Q: The target is a protein containing the transcriptional coactivator p15 (PC4) C-terminal domain: MPEFTFEIEEKLLVLSENDKGWTKELNRVSFNGAPAKYDIRSWSPDHTKMGKGITLTNDEFQIMVDAFSNKK

The starting antibody Fv, numbered sequentially along each chain, is: VH: QVQLVQSGAEVKKPGASVKVSCKASGYTFTADVMHWVRQAPGQGLEWMGYIITHSGKAKYNEKFKGKATMTSDTSASTAYMELSSLRSDDTAVYYCARRSFLRLALAYWGQGTTVTVSS VL: DIVMTQSPSTLSASVGDRVTITCKASQSIYKSLAWYQQKPGKAPKLLISDASKLQSGVPSRFSGSGSGTEFTLTISSLQPDDFATYFCQQYDEEPYTFGQGTKLEIK

This is the structural model for those sequences.
Amino acid sequence: MPEFTFEIEEKLLVLSENDKGWTKELNRVSFNGAPAKYDIRSWSPDHTKMGKGITLTNDEFQIMVDAFSNKK
Amino acid sequence: QVQLVQSGAEVKKPGASVKVSCKASGYTFTADVMHWVRQAPGQGLEWMGYIITHSGKAKYNEKFKGKATMTSDTSASTAYMELSSLRSDDTAVYYCARRSFLRLALAYWGQGTTVTVSS
Amino acid sequence: DIVMTQSPSTLSASVGDRVTITCKASQSIYKSLAWYQQKPGKAPKLLISDASKLQSGVPSRFSGSGSGTEFTLTISSLQPDDFATYFCQQYDEEPYTFGQGTKLEIK
């Protein structure tokens, strides 16, 4: 059985950092070699451990960004 | 502010190899990928893939697997693309490019490197 | 791979004309589409991202529209600087393919 893998391909935003050095970030991440998706997730200080998070497809991310960019 | 500056034009014989460089400035080189795009003379644009600059891993358009090898040097903020076993149909302009901040559209382009393969 | 088909391949027009270039995707790409302008000997220049978002510094006579599989680039009043080749590109899924290009020529 192949081991689970991840790769942070692009580092976009650091949203917050807690007092133990964990960050909540927006990145583009490839899981198990799949094409990268947008990912909002907590990370350990050395980025070796993943916390809770959610992925967004390119379309989902665009829908979200467009909604806020056009909001009055 | 973001600048991508490529190495100069190359003339090569069939069977040789060539390595094109793309030096980046004005942003954190390791925070993004670098795309490569090909344009044969009088032809359209072809997406070749990208290098994940901080890890050195690349993702290729299948058309260019075995032809192109993408690498990076993070200490020099430079991406490289090597073309092996050159043929006359590898004659093209090769561009490096970077996406815009929140969109995958390619907002920043190098000036292009012309590779000419002739006997 | 997602095939991007542009029409027309060549377009002849005069300064002041309104022109429309179309791009069709072989499957839905939602709005994951860019338009580029390229002049001879120069790198492509990004005009429009996400089908309709005008890039900073691009004249307002350029506009884009569409979603799903059909997209248009419109130039409302053609200027001499606009004679160039135009490409669409999808970035919904890899490989991020380009259309074959549309050459806009002076009539």
């Amino acid at each position: 059985m192949p081991e689970f893998t991840f790769e942070i391909e692009e580092k976009l935003l650091v949203l917050s950092e807690n007092d133990k050095g964990w960050t909540k970030e927006l990145n583009r991440v490839s899981f198990n070699g799949a094409p990268a998706k947008y990912d909002i997730r907590s990370w350990s200080p050395d980025h070796t451990k993943m916390g809770k998070g959610i992925t967004l497809t390119n379309d989902e991310f665009q829908i979200m960004v467009d909604a806020f960019s056009n909001k009055k | 502010q973001v600048q991508l500056v490529q190495s100069g034009a190359e003339v090569k014989k069939p069977g040789a190899s060539v390595k094109v460089s793309c030096k980046a400035s004005g942003y954190t080189f390791t925070a993004d990928v670098m795309h490569w795009v090909r344009q044969a003379p009088g032809q359209g644009l072809e997406w070749m893939g990208y290098i994940i600059t901080h890890s050195g891993k690349a993702k290729y358009n299948e058309k260019f697997k075995g032809k192109a090898t993408m690498t990076s040097d993070t200490s020099a903020s430079t991406a490289y693309m090597e073309l092996s076993s050159l043929r006359s149909d590898d004659t093209a302009v090769y561009y490096c490019a970077r996406r815009s901040f929140l969109r995958l559209a390619l907002a920043y382009w190098g000036q292009g490197t012309t590779v000419t393969v002739s006997s | 791979d997602i095939v991007m088909t542009q029409s027309p391949s060549t377009l002849s027009a005069s300064v002041g004309d309104r022109v429309t270039i179309t791009c069709k995707a072989s499957q839905s790409i939602y709005k994951s589409l860019a338009w580029y302008q390229q002049k001879p000997g120069k790198a492509p220049k990004l005009l429009i991202s996400d089908a309709s978002k005008l890039q900073s510094g691009v004249p307002s006579r350029f506009s884009g529209s569409g979603s799903g599989t059909e997209f248009t680039l419109t130039i409302s009043s053609l200027q001499p600087d606009d004679f160039a080749t135009y490409f669409c590109q999808q970035y919904d899924e890899e490989p991020y393919t380009f259309g074959q290009g549309t050459k806009l020529e002076i009539k």

Where do they meet?

A: The heavy chain lies against target strand residues E7 to L13 and reaches a helix running from target N58 to N70, which the light chain also touches. All structures and outcomes here are computed predictions and may not reflect real binding.

Q: Does the antibody bind better with heavy-chain L104→E?

A: No, it is predicted to bind far worse. This CDR-H3 leucine rests against target R28, and the variant has no reliable pose. Glutamate could pair with arginine, but probably sacrifices nonpolar packing and brings negative charge near target E10.

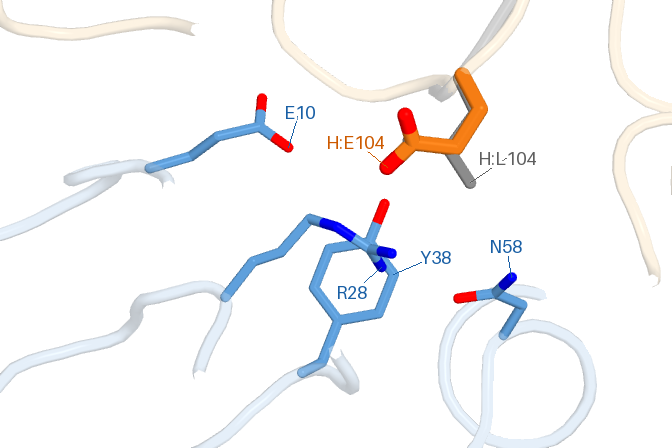
Heavy-chain L104→E overlaid on the parent pose, with the old side chain gray, the new one orange, and target E10, R28, Y38 and N58 blue. Each close-up shows one of several predicted models, with close polar atoms joined by dashes; the discussion ignores those that don't recur across predictions.

Q: Is heavy-chain V33→R likely to gain or lose affinity?

A: It is expected to lose a great deal. The CDR-H1 valine sits against target E9 and E10. Arginine offers a complementary charge, yet no dependable complex emerges, perhaps because it is too long for the space.

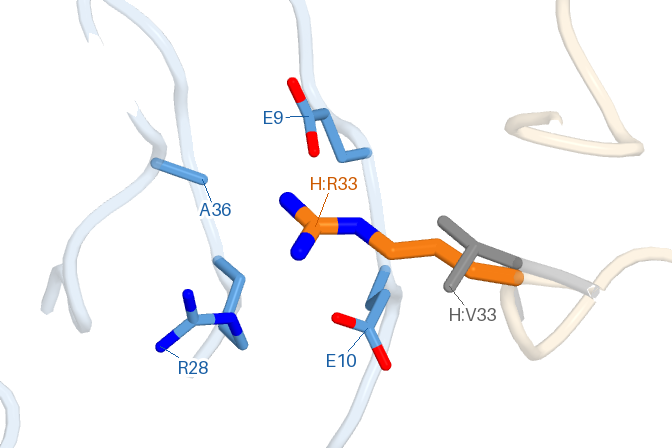
Heavy-chain V33→R on the parent pose, with target E9, E10, R28 and A36.

Q: Is heavy-chain S55→W/light-chain K31→L going to bind worse?

A: Yes, far worse in the prediction, with no clear docking position. The CDR-H2 serine hydrogen-bonds to target E7, while the CDR-L1 lysine only grazes target Q62 and D66. Tryptophan may crowd a small polar contact, but either substitution could be responsible.

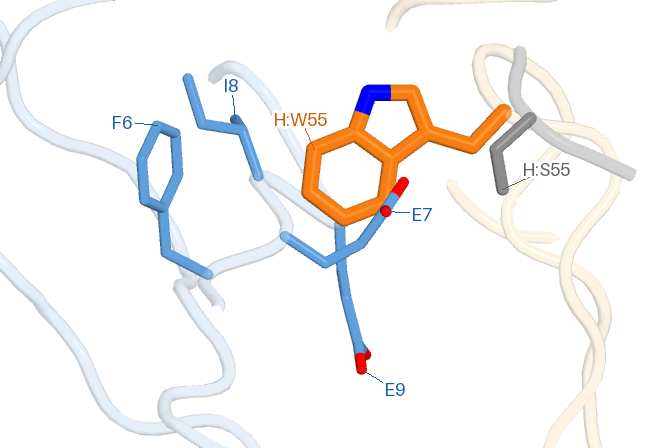
Heavy-chain S55→W on the parent pose, with target F6, E7, I8 and E9.

Q: Can you tell me whether heavy-chain V33→A/Y50→D improves or worsens binding?

A: It greatly worsens predicted binding and leaves the pose uncertain. Both original residues lean on target E9, and the CDR-H2 tyrosine also hydrogen-bonds to it. Smaller side chains probably lose that packing, and aspartate may repel the glutamate, though these effects cannot be separated.

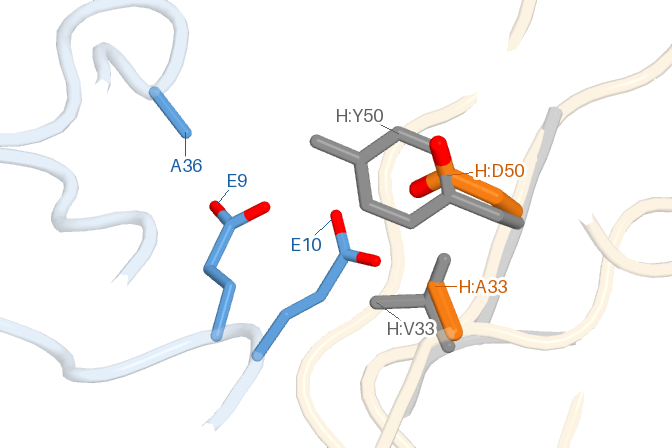
Heavy-chain V33→A/Y50→D on the parent pose, with target E9, E10 and A36.

Q: Does heavy-chain L102→F make it bind better?

A: No, modelled binding is far worse. This CDR-H3 leucine nestles against F61 on the target helix, whereas the variant cannot be placed reliably. Phenylalanine is also hydrophobic, so its larger, rigid ring may simply be a poor fit.

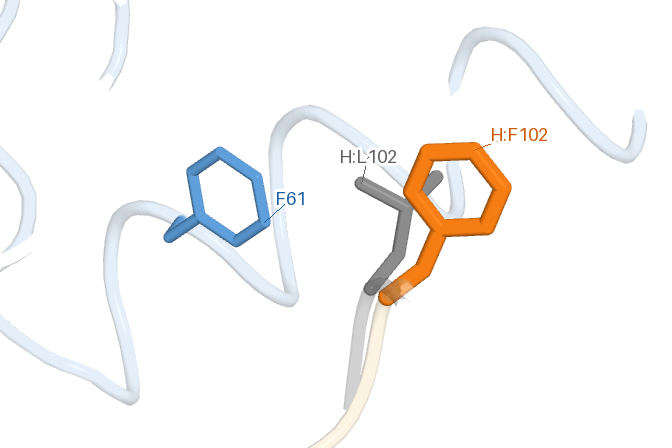
Heavy-chain L102→F on the parent pose, with target F61.

Q: Would you expect heavy-chain R103→M to gain or lose affinity?

A: A large loss is predicted. The CDR-H3 arginine forms a salt bridge with target D66. Uncharged methionine cannot replace that pairing, which may be why no convincing pose appears.

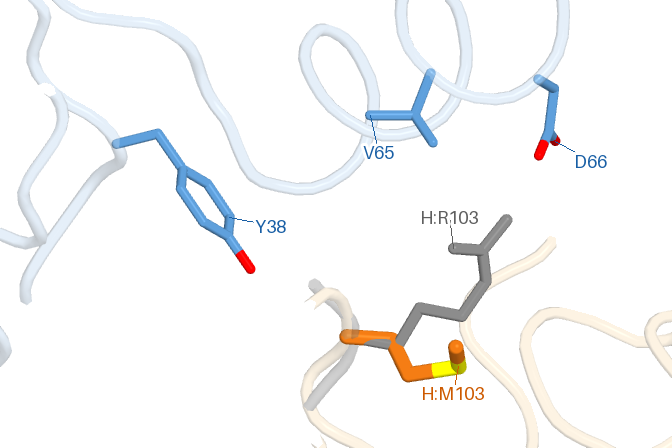
Heavy-chain R103→M on the parent pose, with target Y38, V65 and D66.

Q: Will heavy-chain L102→F/light-chain Y30→R bind worse?

A: Yes, it is computed to be far worse, with no settled pose. The leucine normally meets target F61, and the CDR-L1 tyrosine covers target D59 and I63. The phenylalanine is already damaging alone, so this says little about the arginine.

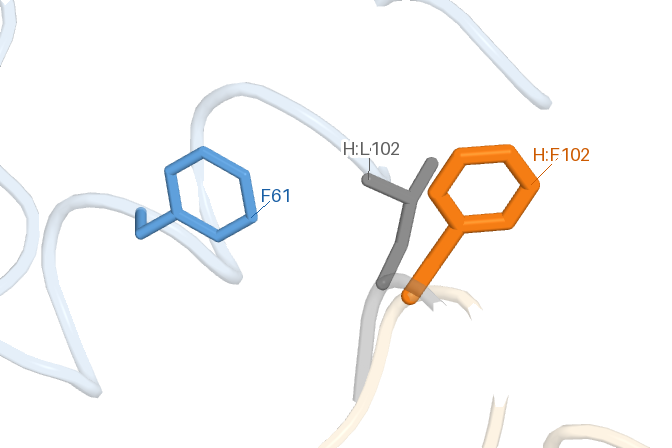
Heavy-chain L102→F from the paired variant on the parent pose, with target F61.

Q: Does heavy-chain H54→T/L102→V improve or worsen binding?

A: It sharply worsens predicted binding, and the placement becomes unreliable. The CDR-H2 histidine hydrogen-bonds to the backbone of target I8, and the leucine touches target F61. Either shorter replacement might fail to reach its partner.

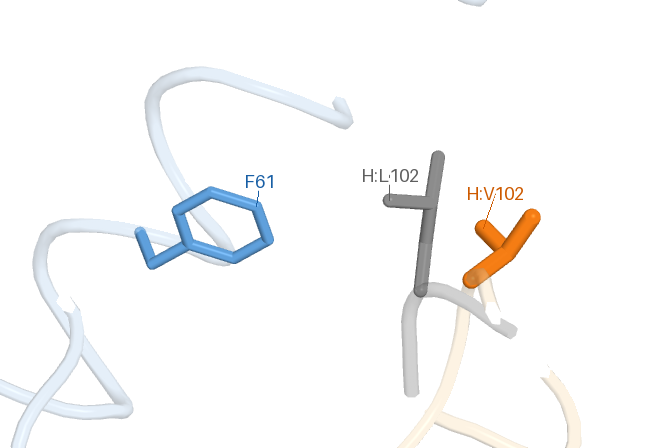
Heavy-chain L102→V on the parent pose, with target F61.

Q: Is binding better with heavy-chain A105→S?

A: Yes, it is predicted to be better. Neither alanine nor serine keeps a steady target contact at this CDR-H3 position, so the contacts do not explain the gain. The substitution joins the parent sequence.

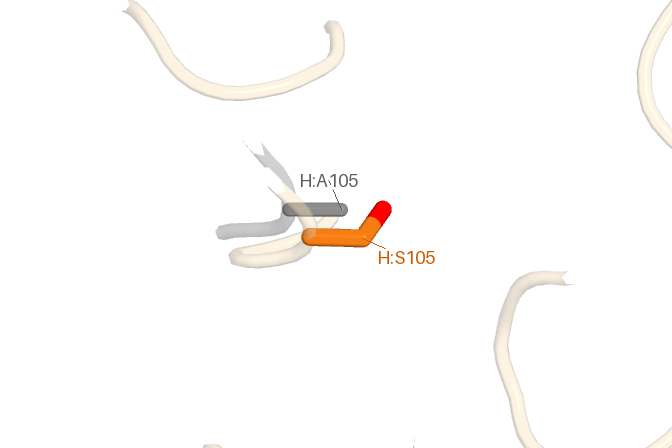
Heavy-chain A105→S, with no target residue close enough to draw.

Q: Is light-chain Y30→I likely to gain or lose affinity?

A: Likely neither, as predicted affinity holds. Isoleucine still touches target D59 but no longer target I63. Elsewhere, light-chain hydrogen bonds to target N58 and N70 disappear, while heavy-chain L104 gains packing with target N58. The ring seems dispensable, but the parent sequence is unchanged.

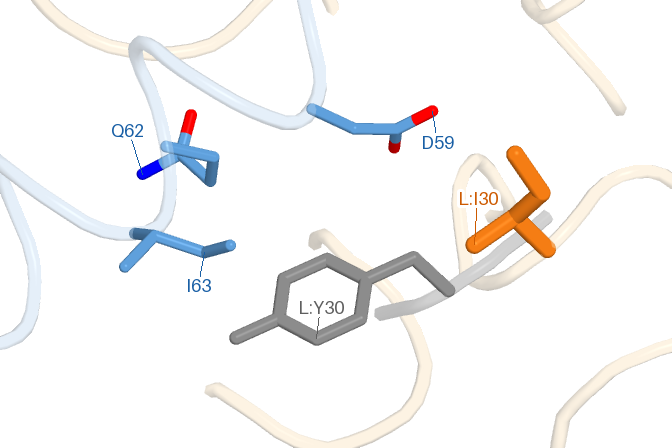
Light-chain Y30→I with target D59, Q62 and I63.

Q: Is heavy-chain V33→S/light-chain S32→Y going to bind worse?

A: Yes, it is expected to be far worse, and no trustworthy pose results. The valine lies against target E9 and E10, and the CDR-L1 serine hydrogen-bonds to target Q62. Lost packing at the strand or crowding at the helix could each contribute.

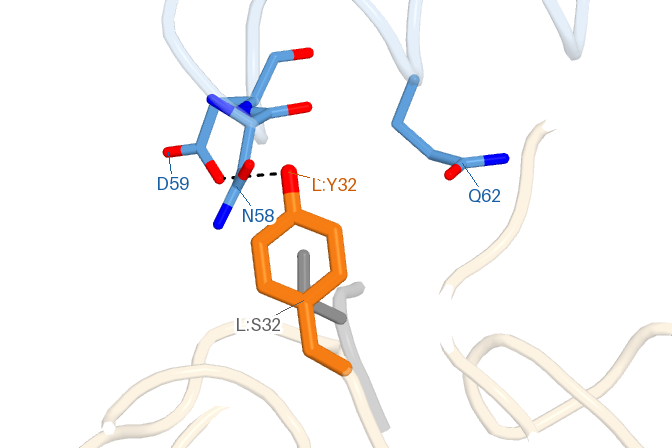
Light-chain S32→Y with target N58, D59 and Q62.

Q: Can you tell me whether heavy-chain A31→R improves or worsens binding?

A: It improves predicted binding. The CDR-H1 alanine bonds to target K11 backbone to backbone. Arginine keeps that link, adds hydrogen bonding to the same backbone and packs against the lysine, which apparently outweighs their like charges. Heavy-chain I52 also gains contact with target E7. The arginine is carried forward.

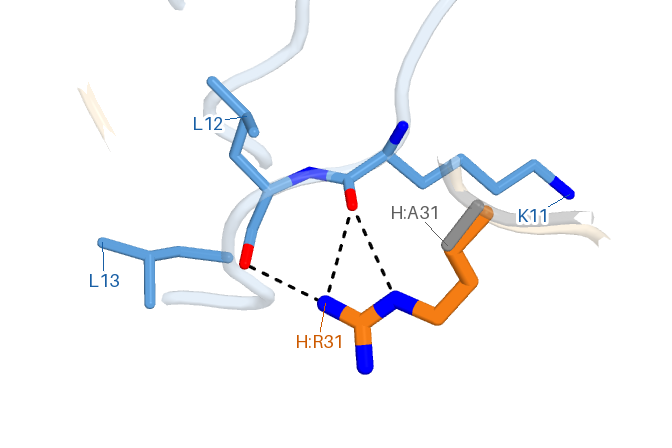
Heavy-chain A31→R with target K11, L12 and L13.

Q: Does it bind better with heavy-chain D32→Y/light-chain Y30→S?

A: Yes, modelled binding is better. The CDR-H1 aspartate sits near the likewise negative target E10, and tyrosine removes that charge while packing against target L12. The light-chain serine trades packing against target D59 for a hydrogen bond. Heavy-chain V33 also gains a backbone hydrogen bond to target E10. Relieved repulsion is plausible, but neither substitution is isolated, and both enter the parent sequence.

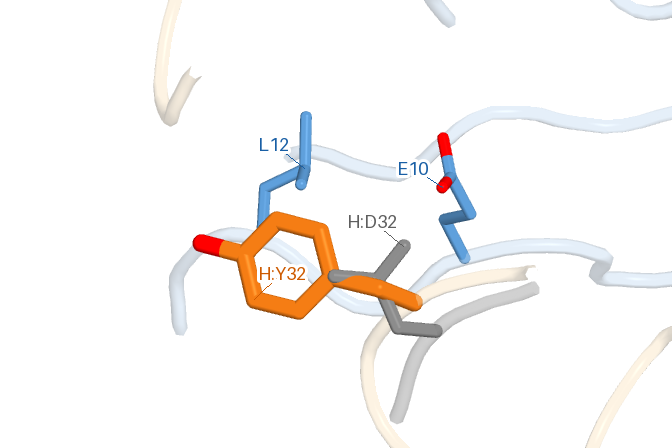
Heavy-chain D32→Y with target E10 and L12.

Q: Should heavy-chain V33→L gain or lose affinity?

A: Neither, according to the prediction. Leucine preserves the packing against target E9 and E10 and the backbone hydrogen bond, although heavy-chain F101 loses touch with target L13. A slightly larger aliphatic group appears tolerable. The parent sequence keeps valine.

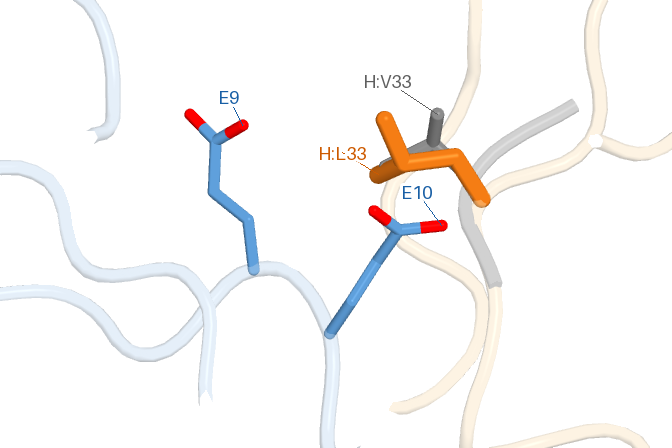
Heavy-chain V33→L with target E9 and E10.

Q: Will heavy-chain S55→K/light-chain D92→S bind worse?

A: No, it is predicted to bind about equally. Lysine replaces the hydrogen bond to target E7 with packing and a salt bridge, while neither residue at the CDR-L3 position steadily touches the target. Heavy-chain K57 already pairs with target E7, perhaps leaving little to gain. Neither substitution is kept.

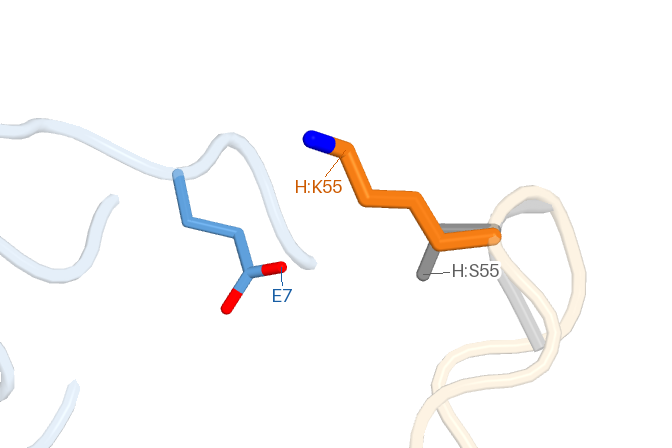
Heavy-chain S55→K with target E7.

Q: Does heavy-chain V33→Y improve or worsen binding?

A: It greatly worsens computed binding. Tyrosine retains valine's contacts and adds a hydrogen bond to target E9. However, heavy-chain Y50 loses its hold on that glutamate, and heavy-chain R31 loses its backbone pairing with target K11. The ring seems to make its contact at its neighbours' expense.

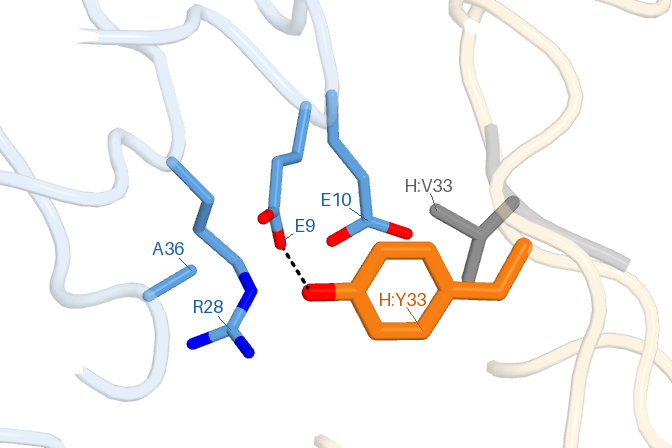
Heavy-chain V33→Y with target E9, E10, R28 and A36.

Q: Does the antibody bind better with light-chain K53→H?

A: No, predicted binding is about the same. In the current parent sequence, this CDR-L2 lysine rests against target D66 in a salt bridge, whereas histidine makes no lasting contact. Hydrogen bonds to target N58 and Q62 also go. Heavy-chain R103 still pairs with target D66, which may cushion the loss. Lysine stays.

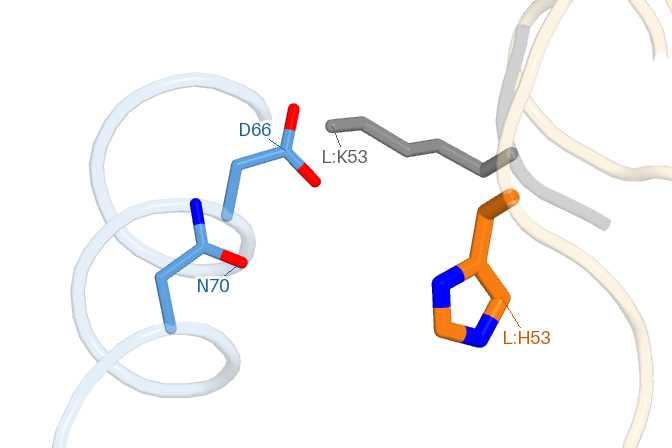
Light-chain K53→H with target D66 and N70.

Q: Which design is best overall?

A: The one carrying heavy-chain A31→R/D32→Y/A105→S and light-chain Y30→S. It has a confidently modelled interface and is predicted to bind far better than the start.

Its sequence is: VH: QVQLVQSGAEVKKPGASVKVSCKASGYTFTRYVMHWVRQAPGQGLEWMGYIITHSGKAKYNEKFKGKATMTSDTSASTAYMELSSLRSDDTAVYYCARRSFLRLSLAYWGQGTTVTVSS VL: DIVMTQSPSTLSASVGDRVTITCKASQSISKSLAWYQQKPGKAPKLLISDASKLQSGVPSRFSGSGSGTEFTLTISSLQPDDFATYFCQQYDEEPYTFGQGTKLEIK

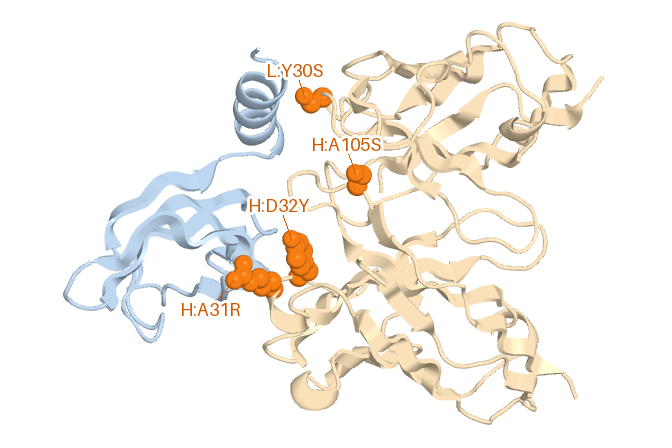
The whole final complex, with the target pale blue, the antibody pale orange and side chains differing from the start as orange spheres.

Q: What does this target want from a binder?

A: Along the acidic strand, the predictions favor hydrogen-bond donors and well-placed positive charges: heavy-chain S55 and K57 for target E7, heavy-chain Y50 and K59 for target E9, and heavy-chain R99 for target E10. Heavy-chain position 33 suits valine or leucine, with heavy-chain R31 and Y32 covering target K11 and L12.

Around the helix, they favor leucines at heavy-chain 102 and 104, against target F61 and the neighbouring strand's R28 respectively, and heavy-chain R103 paired with target D66. Heavy-chain S105 is preferred without steady contact, while light-chain positions 30 and 53 allow some variety.

They argue against arginine or tyrosine at heavy-chain 33, phenylalanine at heavy-chain 102, removing the charge at heavy-chain 103, and placing acidic side chains beside the target's glutamates.